Engineer: The target is a bacterial thioredoxin family protein: MVENEGNSKARESIKSVKVLGLGCSRCKQLENVTRRAIEQLGLDVDFEHVSDPAKISSYGVMSMPALVIDGKVVSYGKVLKTEEVVELLKNLNQ

The starting minibinder is: SEEEEELRRFMRKKRDTARLMKRLLRELREELKGSEKSEHVDDLEYDVEEFQRELERLARRKDAKAFEAVLAEFEAFAEFVEILLRRARERR

The two are predicted to dock like this:
Amino acid sequence: MVENEGNSKARESIKSVKVLGLGCSRCKQLENVTRRAIEQLGLDVDFEHVSDPAKISSYGVMSMPALVIDGKVVSYGKVLKTEEVVELLKNLNQ
Amino acid sequence: SEEEEELRRFMRKKRDTARLMKRLLRELREELKGSEKSEHVDDLEYDVEEFQRELERLARRKDAKAFEAVLAEFEAFAEFVEILLRRARERR
């Protein structure tokens, strides 16, 4: 990956992906599809499932599960399909 | 048996938590009345119903370990809603 004549590589934009959620099957579902999307894209990100009520509330969401990419809430109150998470990650990883 | 006695204790806790949640969500809806954030109370009520359905399923299976785990998450959810209510009141 270092065969370029310069430093013009694709920019690494995404560092952190978090799933905010308490305990229901939807939260586990979102975690699973999000991990799968990260794997499909080959991203090297820090993934975390956040379940502490105080931490979750600090993101300003009122609905769970929520998806947070680099500190920005990009989805809340629903479970996305793997393809939808792939598209979100692609659009933000530019 | 010890497992049956423990499940009975957990079911009492579940009833207490559900009663608390009903009160918290009613109060939160009143605090958010007239704002666009009030729509989220419906989502929170849906989540409470999902917790209760899962806990009822686990009780029918007599799966005390799984019941306890989901109950702990339901209790944490109540804490989350308490935080939302406190913040809503502080901003008025």
């Amino acid at each position: 990956m270092v065969e370029n004549e310069g430093n013009s590589k694709a920019r690494e934009s995404i560092k952190s992906v978090k799933v905010l959620g308490l305990g229901c099957s939807r939260c586990k579902q979102l975690e699973n599809v999000t991990r799968r999307a990260i794997e499909q894209l080959g991203l090297d990100v820090d993934f975390e499932h956040v379940s502490d009520p105080a931490k979750i509330s600090s993101y300003g969401v009122m609905s769970m599960p929520a998806l947070v990419i680099d500190g920005k809430v990009v989805s809340y109150g629903k479970v996305l399909k793997t393809e939808e998470v792939v598209e979100l990650l692609k659009n933000l990883n530019q | 048996s010890e497992e049956e006695e423990e499940l009975r204790r957990f079911m009492r806790k579940k009833r207490d938590t559900a009663r608390l949640m009903k009160r918290l969500l009613r109060e939160l809806r009143e605090e958010l009345k007239g704002s666009e954030k009030s729509e989220h109370v419906d989502d929170l009520e849906y989540d409470v119903e999902e917790f209760q359905r899962e806990l009822e399923r686990l009780a029918r299976r007599k799966d005390a370990k799984a019941f306890e785990a989901v109950l702990a998450e339901f209790e944490a959810f109540a804490e989350f809603v308490e935080i939302l209510l406190r913040r809503a009141r502080e901003r008025r």

Analyst: All structures and binding effects discussed here are computed predictions, not experimental measurements.

Engineer: What happens with Y46→E + E73→D + A76→G + L84→V, across binder helices 2 and 3?

Analyst: Predicted affinity is about level, so the starting design stays as the parent, the design we build on. Binder position 46 loses its contact with target R26, and G76, lacking alanine's methyl, hardly reaches target L22. Meanwhile, D73 adds a hydrogen bond to the backbone of target G23, and V84 still meets target M62. The gains and losses may cancel.

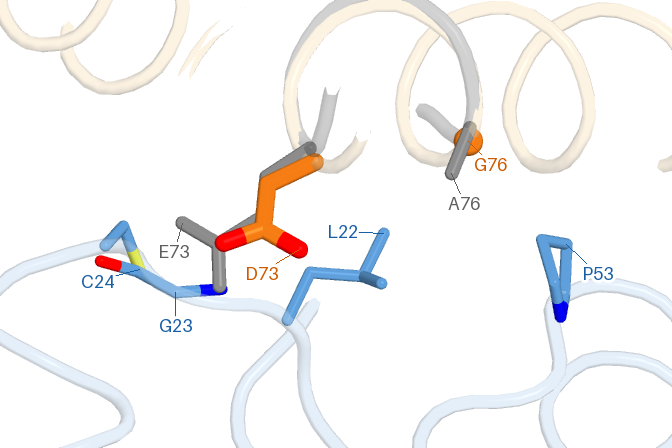
E73→D and A76→G near target L22, G23 and P53, with old side chains gray, new ones orange and target residues blue. The close-ups each come from a single predicted structure, whose polar contacts are dashed; the discussion ignores those that don't recur across predictions.

Engineer: And H40→D + D47→M, on helix 2?

Analyst: It ranks about the same, and the parent stays. Binder position 40 switches its hydrogen bond from target S63 to target Y76. Position 47 trades a salt bridge with target R26 for nonpolar contact with target M64.

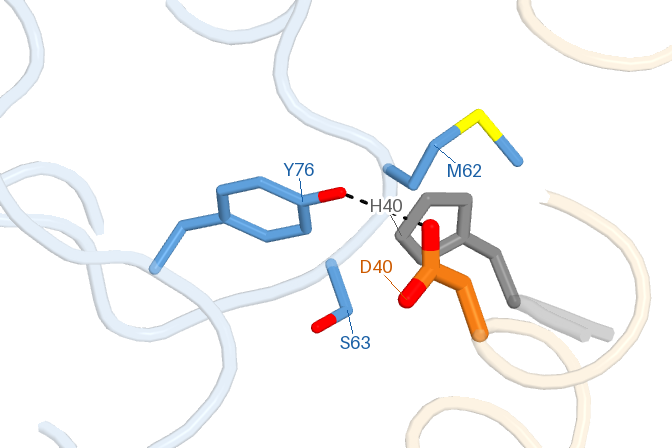
H40→D beside target M62, S63 and Y76.

Engineer: How does E79→I + R87→K do, on helix 3?

Analyst: Predicted affinity rises, making this the new parent. Like the glutamate, I79 rests against target P53, but a hydrocarbon side chain may suit the proline ring better. K87 keeps the hydrogen bond to the backbone of target S57 and adds one to its hydroxyl. Either mutation could be responsible.

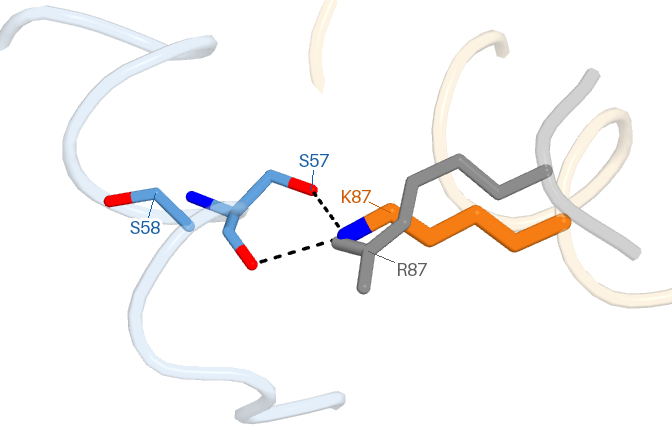
R87→K beside target S57 and S58.

Engineer: What about L44→N + R61→E, on helix 2?

Analyst: This variant ranks better, and both mutations carry forward. L44 only grazes target M62, whereas the amide of N44 hydrogen-bonds to its backbone, although binder D43 loses its bond to target S63. Binder position 61 has no steady target contact with either residue. That makes N44 the more visible explanation, but the two are not tested separately.

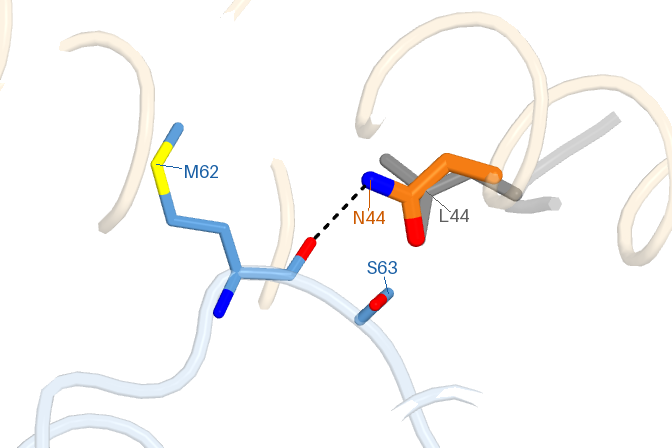
L44→N beside target M62 and S63.

Engineer: What does F51→K do by itself, in the same helix?

Analyst: It scores above the parent and replaces it. The phenylalanine lies against target L22 and C24, while the lysine donates a hydrogen bond to the L22 backbone. Binder E73 also gains contact with that leucine. The backbone of this target loop seems to favor a polar partner over an aromatic ring.

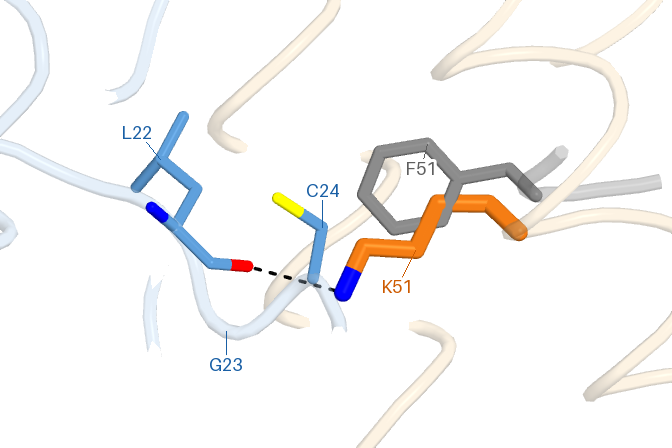
F51→K near target L22, G23 and C24.

Engineer: And E73→R alone, on helix 3?

Analyst: Predicted affinity falls sharply, so E73 stays. The side chain's contact moves from target L22 to G23. Elsewhere, binder E50 loses its contact with target C24 and its bond to the backbone of target S25, and binder H40 loses its bond to target S63. A longer, positive residue here may disturb how the binder sits.

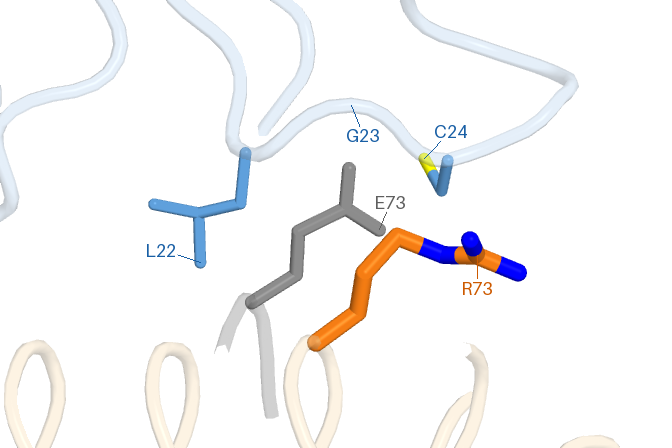
E73→R near target L22, G23 and C24.

Engineer: How does F77→Y + F80→M fare, also on helix 3?

Analyst: It ranks far worse and is dropped. In the parent, F77 touches target L22 and M64, while F80 nestles among target I56, S57 and the loop from V61 to M64. The variant cannot be placed reliably on the target, so its contacts are unknown. Losing the F80 ring or burying a hydroxyl at 77 could each be costly.

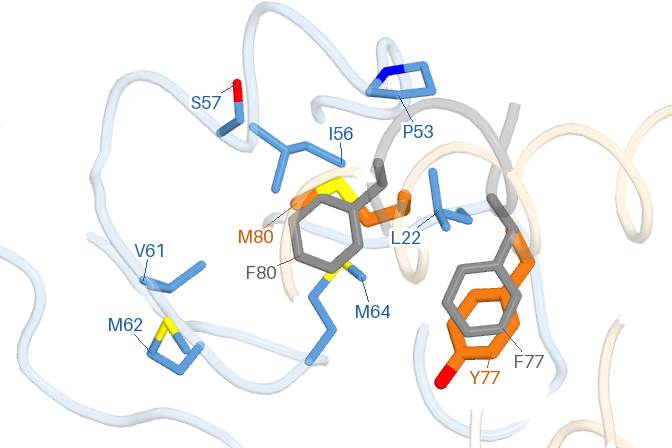
F77→Y and F80→M with target L22, I56, M62 and M64.

Engineer: What about E50→L on helix 2 with A76→G on helix 3?

Analyst: The pair comes out far behind in the prediction and is not kept. Binder E50 hydrogen-bonds to both the backbone and hydroxyl of target S25. Leucine can do neither and leans on target R26 instead. G76 largely loses contact with target L22 and P53, and binder K51 loses its bond to the L22 backbone. Since A76→G is tolerated in an earlier combination, I suspect E50→L more.

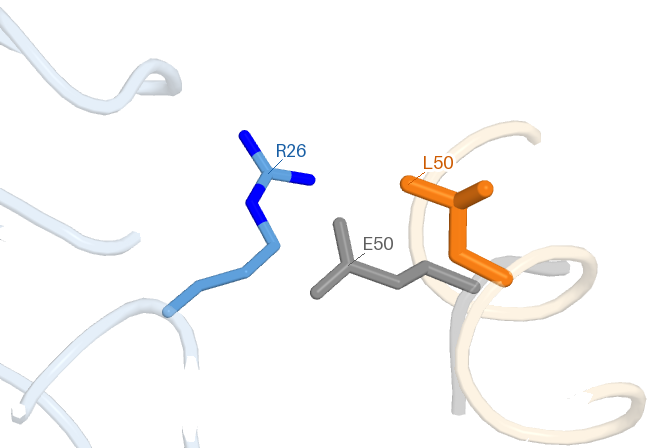
E50→L near target R26, with the old binder laid onto the new pose.

Engineer: And K13→R + D47→M + E50→L + L84→V, spanning all three helices?

Analyst: Predicted affinity is much lower, so the parent stands. Binder M47 touches target C24 and R26 but cannot keep the salt bridge. L50 again gives up the bonds to target S25, and K51 again loses its bond to target L22. Position 13 has no steady target contact, and V84 still meets target M62. The recurring losses point toward position 50 without isolating it.

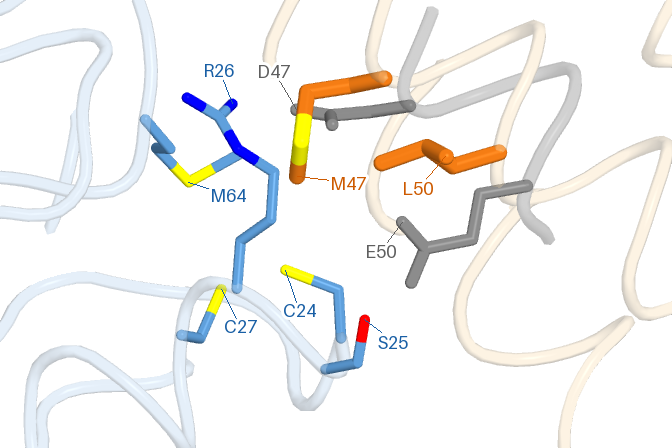
D47→M and E50→L near target C24, S25 and R26.

Engineer: What comes of D47→A + F80→Y + L84→G + K87→R?

Analyst: It scores far below the parent and is discarded. No dependable bound arrangement emerges. Alanine cannot form the parent's salt bridge to target R26, and glycine removes the side chain that meets target M62 and may loosen helix 3. The individual effects remain unclear.

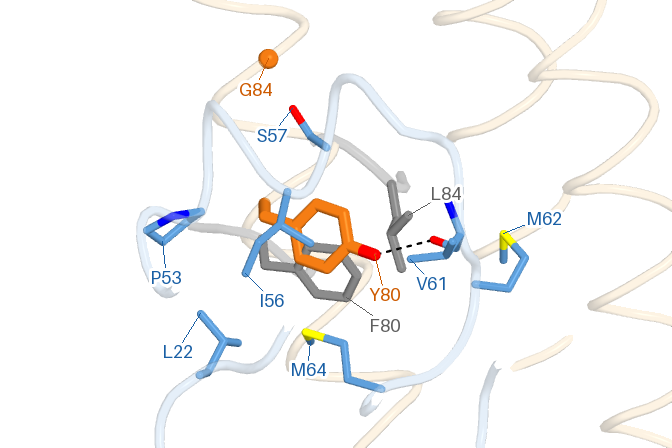
F80→Y and L84→G with target I56, S57, M62 and M64.

Engineer: How about E50→L + I83→L + L84→V + K87→P?

Analyst: Predicted affinity falls steeply, and the parent is retained. This variant's placement is also uncertain. It removes the side chains that hydrogen-bond to target S25 and S57, and proline tends to disrupt a helix, so several causes are plausible.

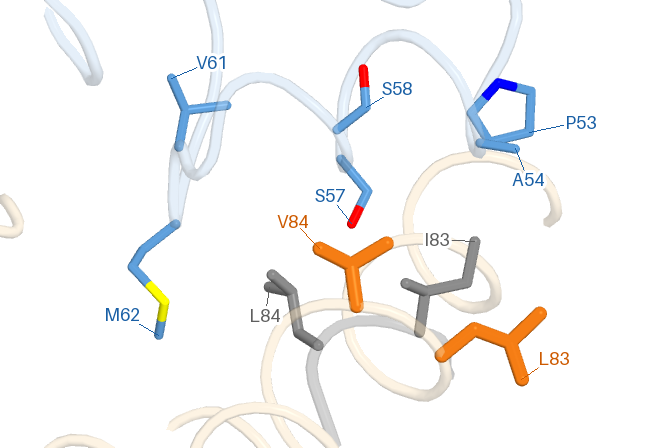
I83→L and L84→V near target A54, S57 and M62, with the variant laid onto the earlier design's pose.

Engineer: What happens with H40→N + Y46→R + F77→L + I83→L?

Analyst: It comes out ahead in the prediction and becomes the parent. Binder N40 keeps contact with target M62 but loses histidine's bonds to target S63 and Y76, while binder D43 regains its bond to S63. R46 now touches target R26, despite their like charges. L77 keeps target L22 but loses M64, and L83 covers target A54 and S57 as isoleucine does. These mixed changes do not clearly explain the gain.

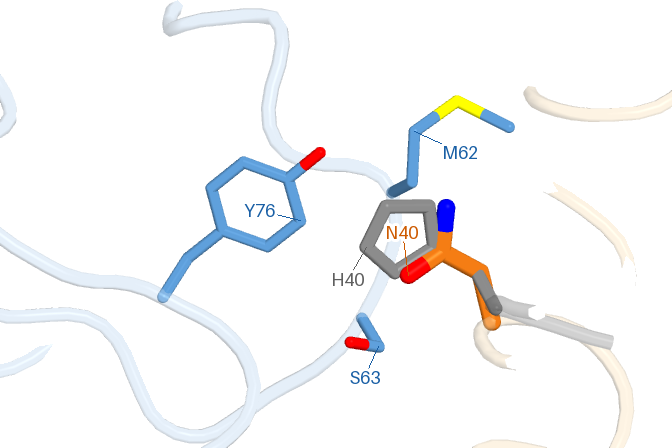
H40→N beside target M62, S63 and Y76.

Engineer: And E73→R + I79→V + L83→A + L84→Q, all on helix 3?

Analyst: That ranks much worse, so none is kept. The small A83 loses target A54 and scarcely reaches S57, while Q84 sets a polar amide against target M62. V79 still meets target P53. Poorer nonpolar packing may contribute, but E73→R is already damaging alone in an earlier parent.

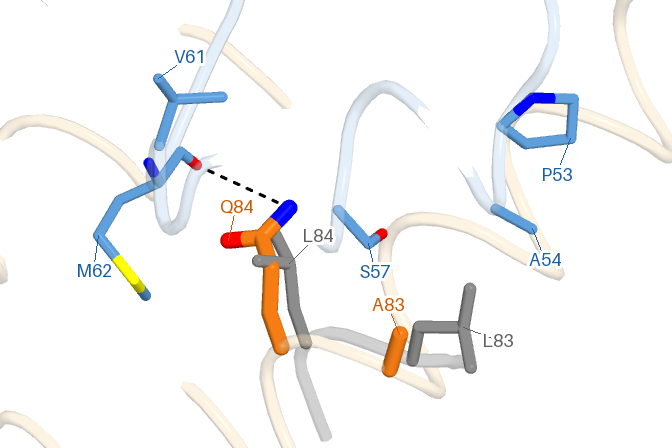
L83→A and L84→Q near target A54, S57 and M62.

Engineer: What does N40→D do alone?

Analyst: Predicted affinity is essentially unchanged, and N40 stays. The aspartate keeps contact with target M62 and adds a hydrogen bond to target Y76. That bond may only repay the cost of drawing a charged group away from water.

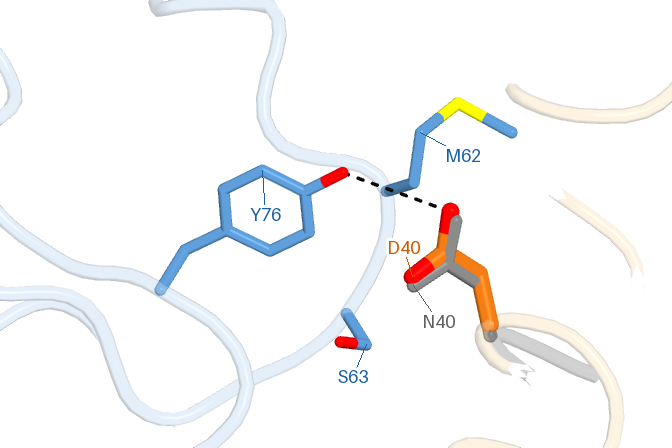
N40→D beside target M62, S63 and Y76.

Engineer: How does E50→N + E73→K compare?

Analyst: It scores far below the parent, which stays. N50 is polar, but shorter than glutamate and uncharged, and it loses hold of target C24 and S25. Binder K51 also loses its bond to target L22. Position 73 only brushes target L22 and G23 either way. Both the missing E50 carboxylate and the positive charge at 73 may matter.

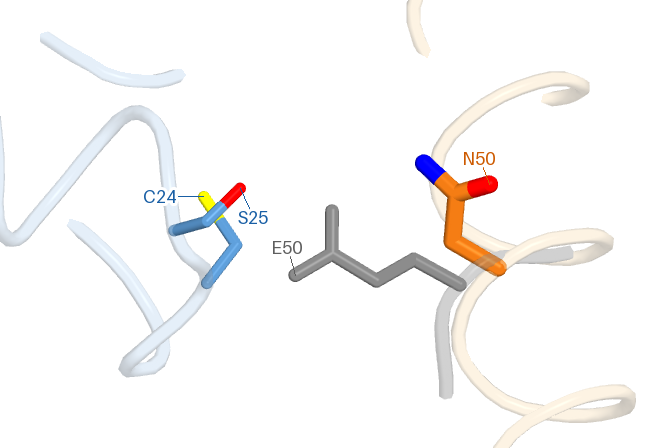
E50→N beside target C24 and S25.

Engineer: And D43→S, on helix 2?

Analyst: It ranks level with the parent and is not adopted. Serine gives up aspartate's hydrogen bond to target S63 and makes only glancing contacts. Binder L32 gains contact with target M62, and binder N40 with target S63, so the bond appears dispensable or easily offset.

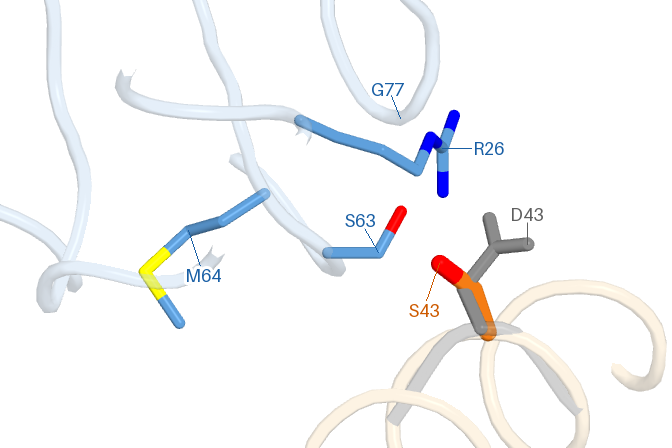
D43→S among target R26, S63, M64 and G77.

Engineer: What about I79→F + L84→W, on helix 3?

Analyst: Predicted affinity is far lower, so the parent holds. F79 loses isoleucine's contact with target P53. W84 spreads over target M62, S63 and M64 and bonds to the backbone of target V61, but binder N40 and D43 lose their contacts with that loop. The bulky rings may displace more than they add.

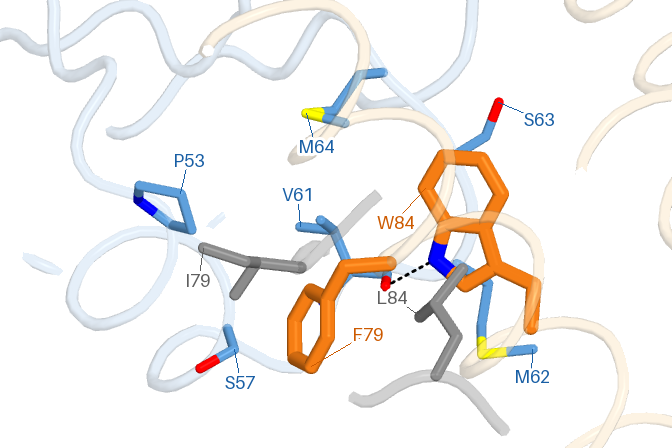
I79→F and L84→W with target P53, S57 and V61 through M64.

Engineer: And F80→Y + L84→A?

Analyst: This variant ranks worse and is set aside. Y80 keeps most of phenylalanine's contacts and adds hydrogen bonds to the backbone of target V61 and S63. However, A84 hardly reaches target M62, and binder K87 loses its bond to the hydroxyl of target S57. The new bonds apparently fail to make up for those losses.

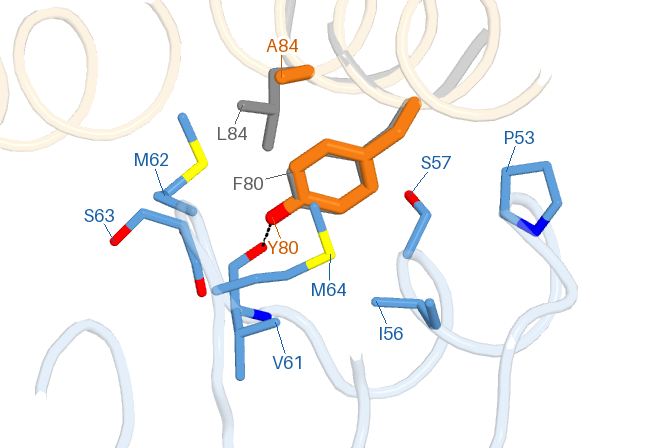
F80→Y and L84→A with target I56, S57 and V61 through M64.

Engineer: Which design is best overall?

Analyst: The one carrying H40→N + L44→N + Y46→R + F51→K + R61→E + F77→L + E79→I + I83→L + R87→K. Its predicted affinity is far higher than the starting design's, and its interface is modelled with confidence.

Its sequence is: SEEEEELRRFMRKKRDTARLMKRLLRELREELKGSEKSENVDDNERDVEEKQRELERLAREKDAKAFEAVLAEFEALAIFVELLLRKARERR

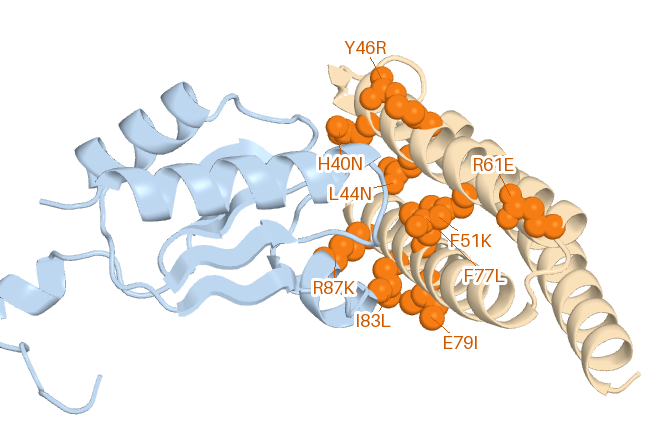
The whole final complex, with the target pale blue, the binder pale orange and side chains that differ from the start as orange spheres.

Engineer: So what does this target want from a binder?

Analyst: On helix 2, the predictions favor polar side chains that reach the target's backbone: E50 for target S25, K51 for target L22 and N44 for target M62. Only the benefit of K51 is isolated, though every variant replacing E50 ranks far worse. Binder positions 40 and 43 are more forgiving.

On helix 3, they favor a nonpolar face. F80 sits between target I56 and the loop around M62, flanked by medium-sized aliphatic residues: L77 on target L22, I79 on target P53, L83 on target A54 and L84 on target M62. K87 borders that face with hydrogen bonds to target S57.

The predictions argue against a positive residue at binder position 73 and against losing the glutamate at 50. With less certainty, because the mutations come in combinations, they also disfavor replacing F80, putting proline in helix 3, and making position 84 tiny, polar or very bulky. An extra hydrogen bond does not by itself ensure higher predicted affinity.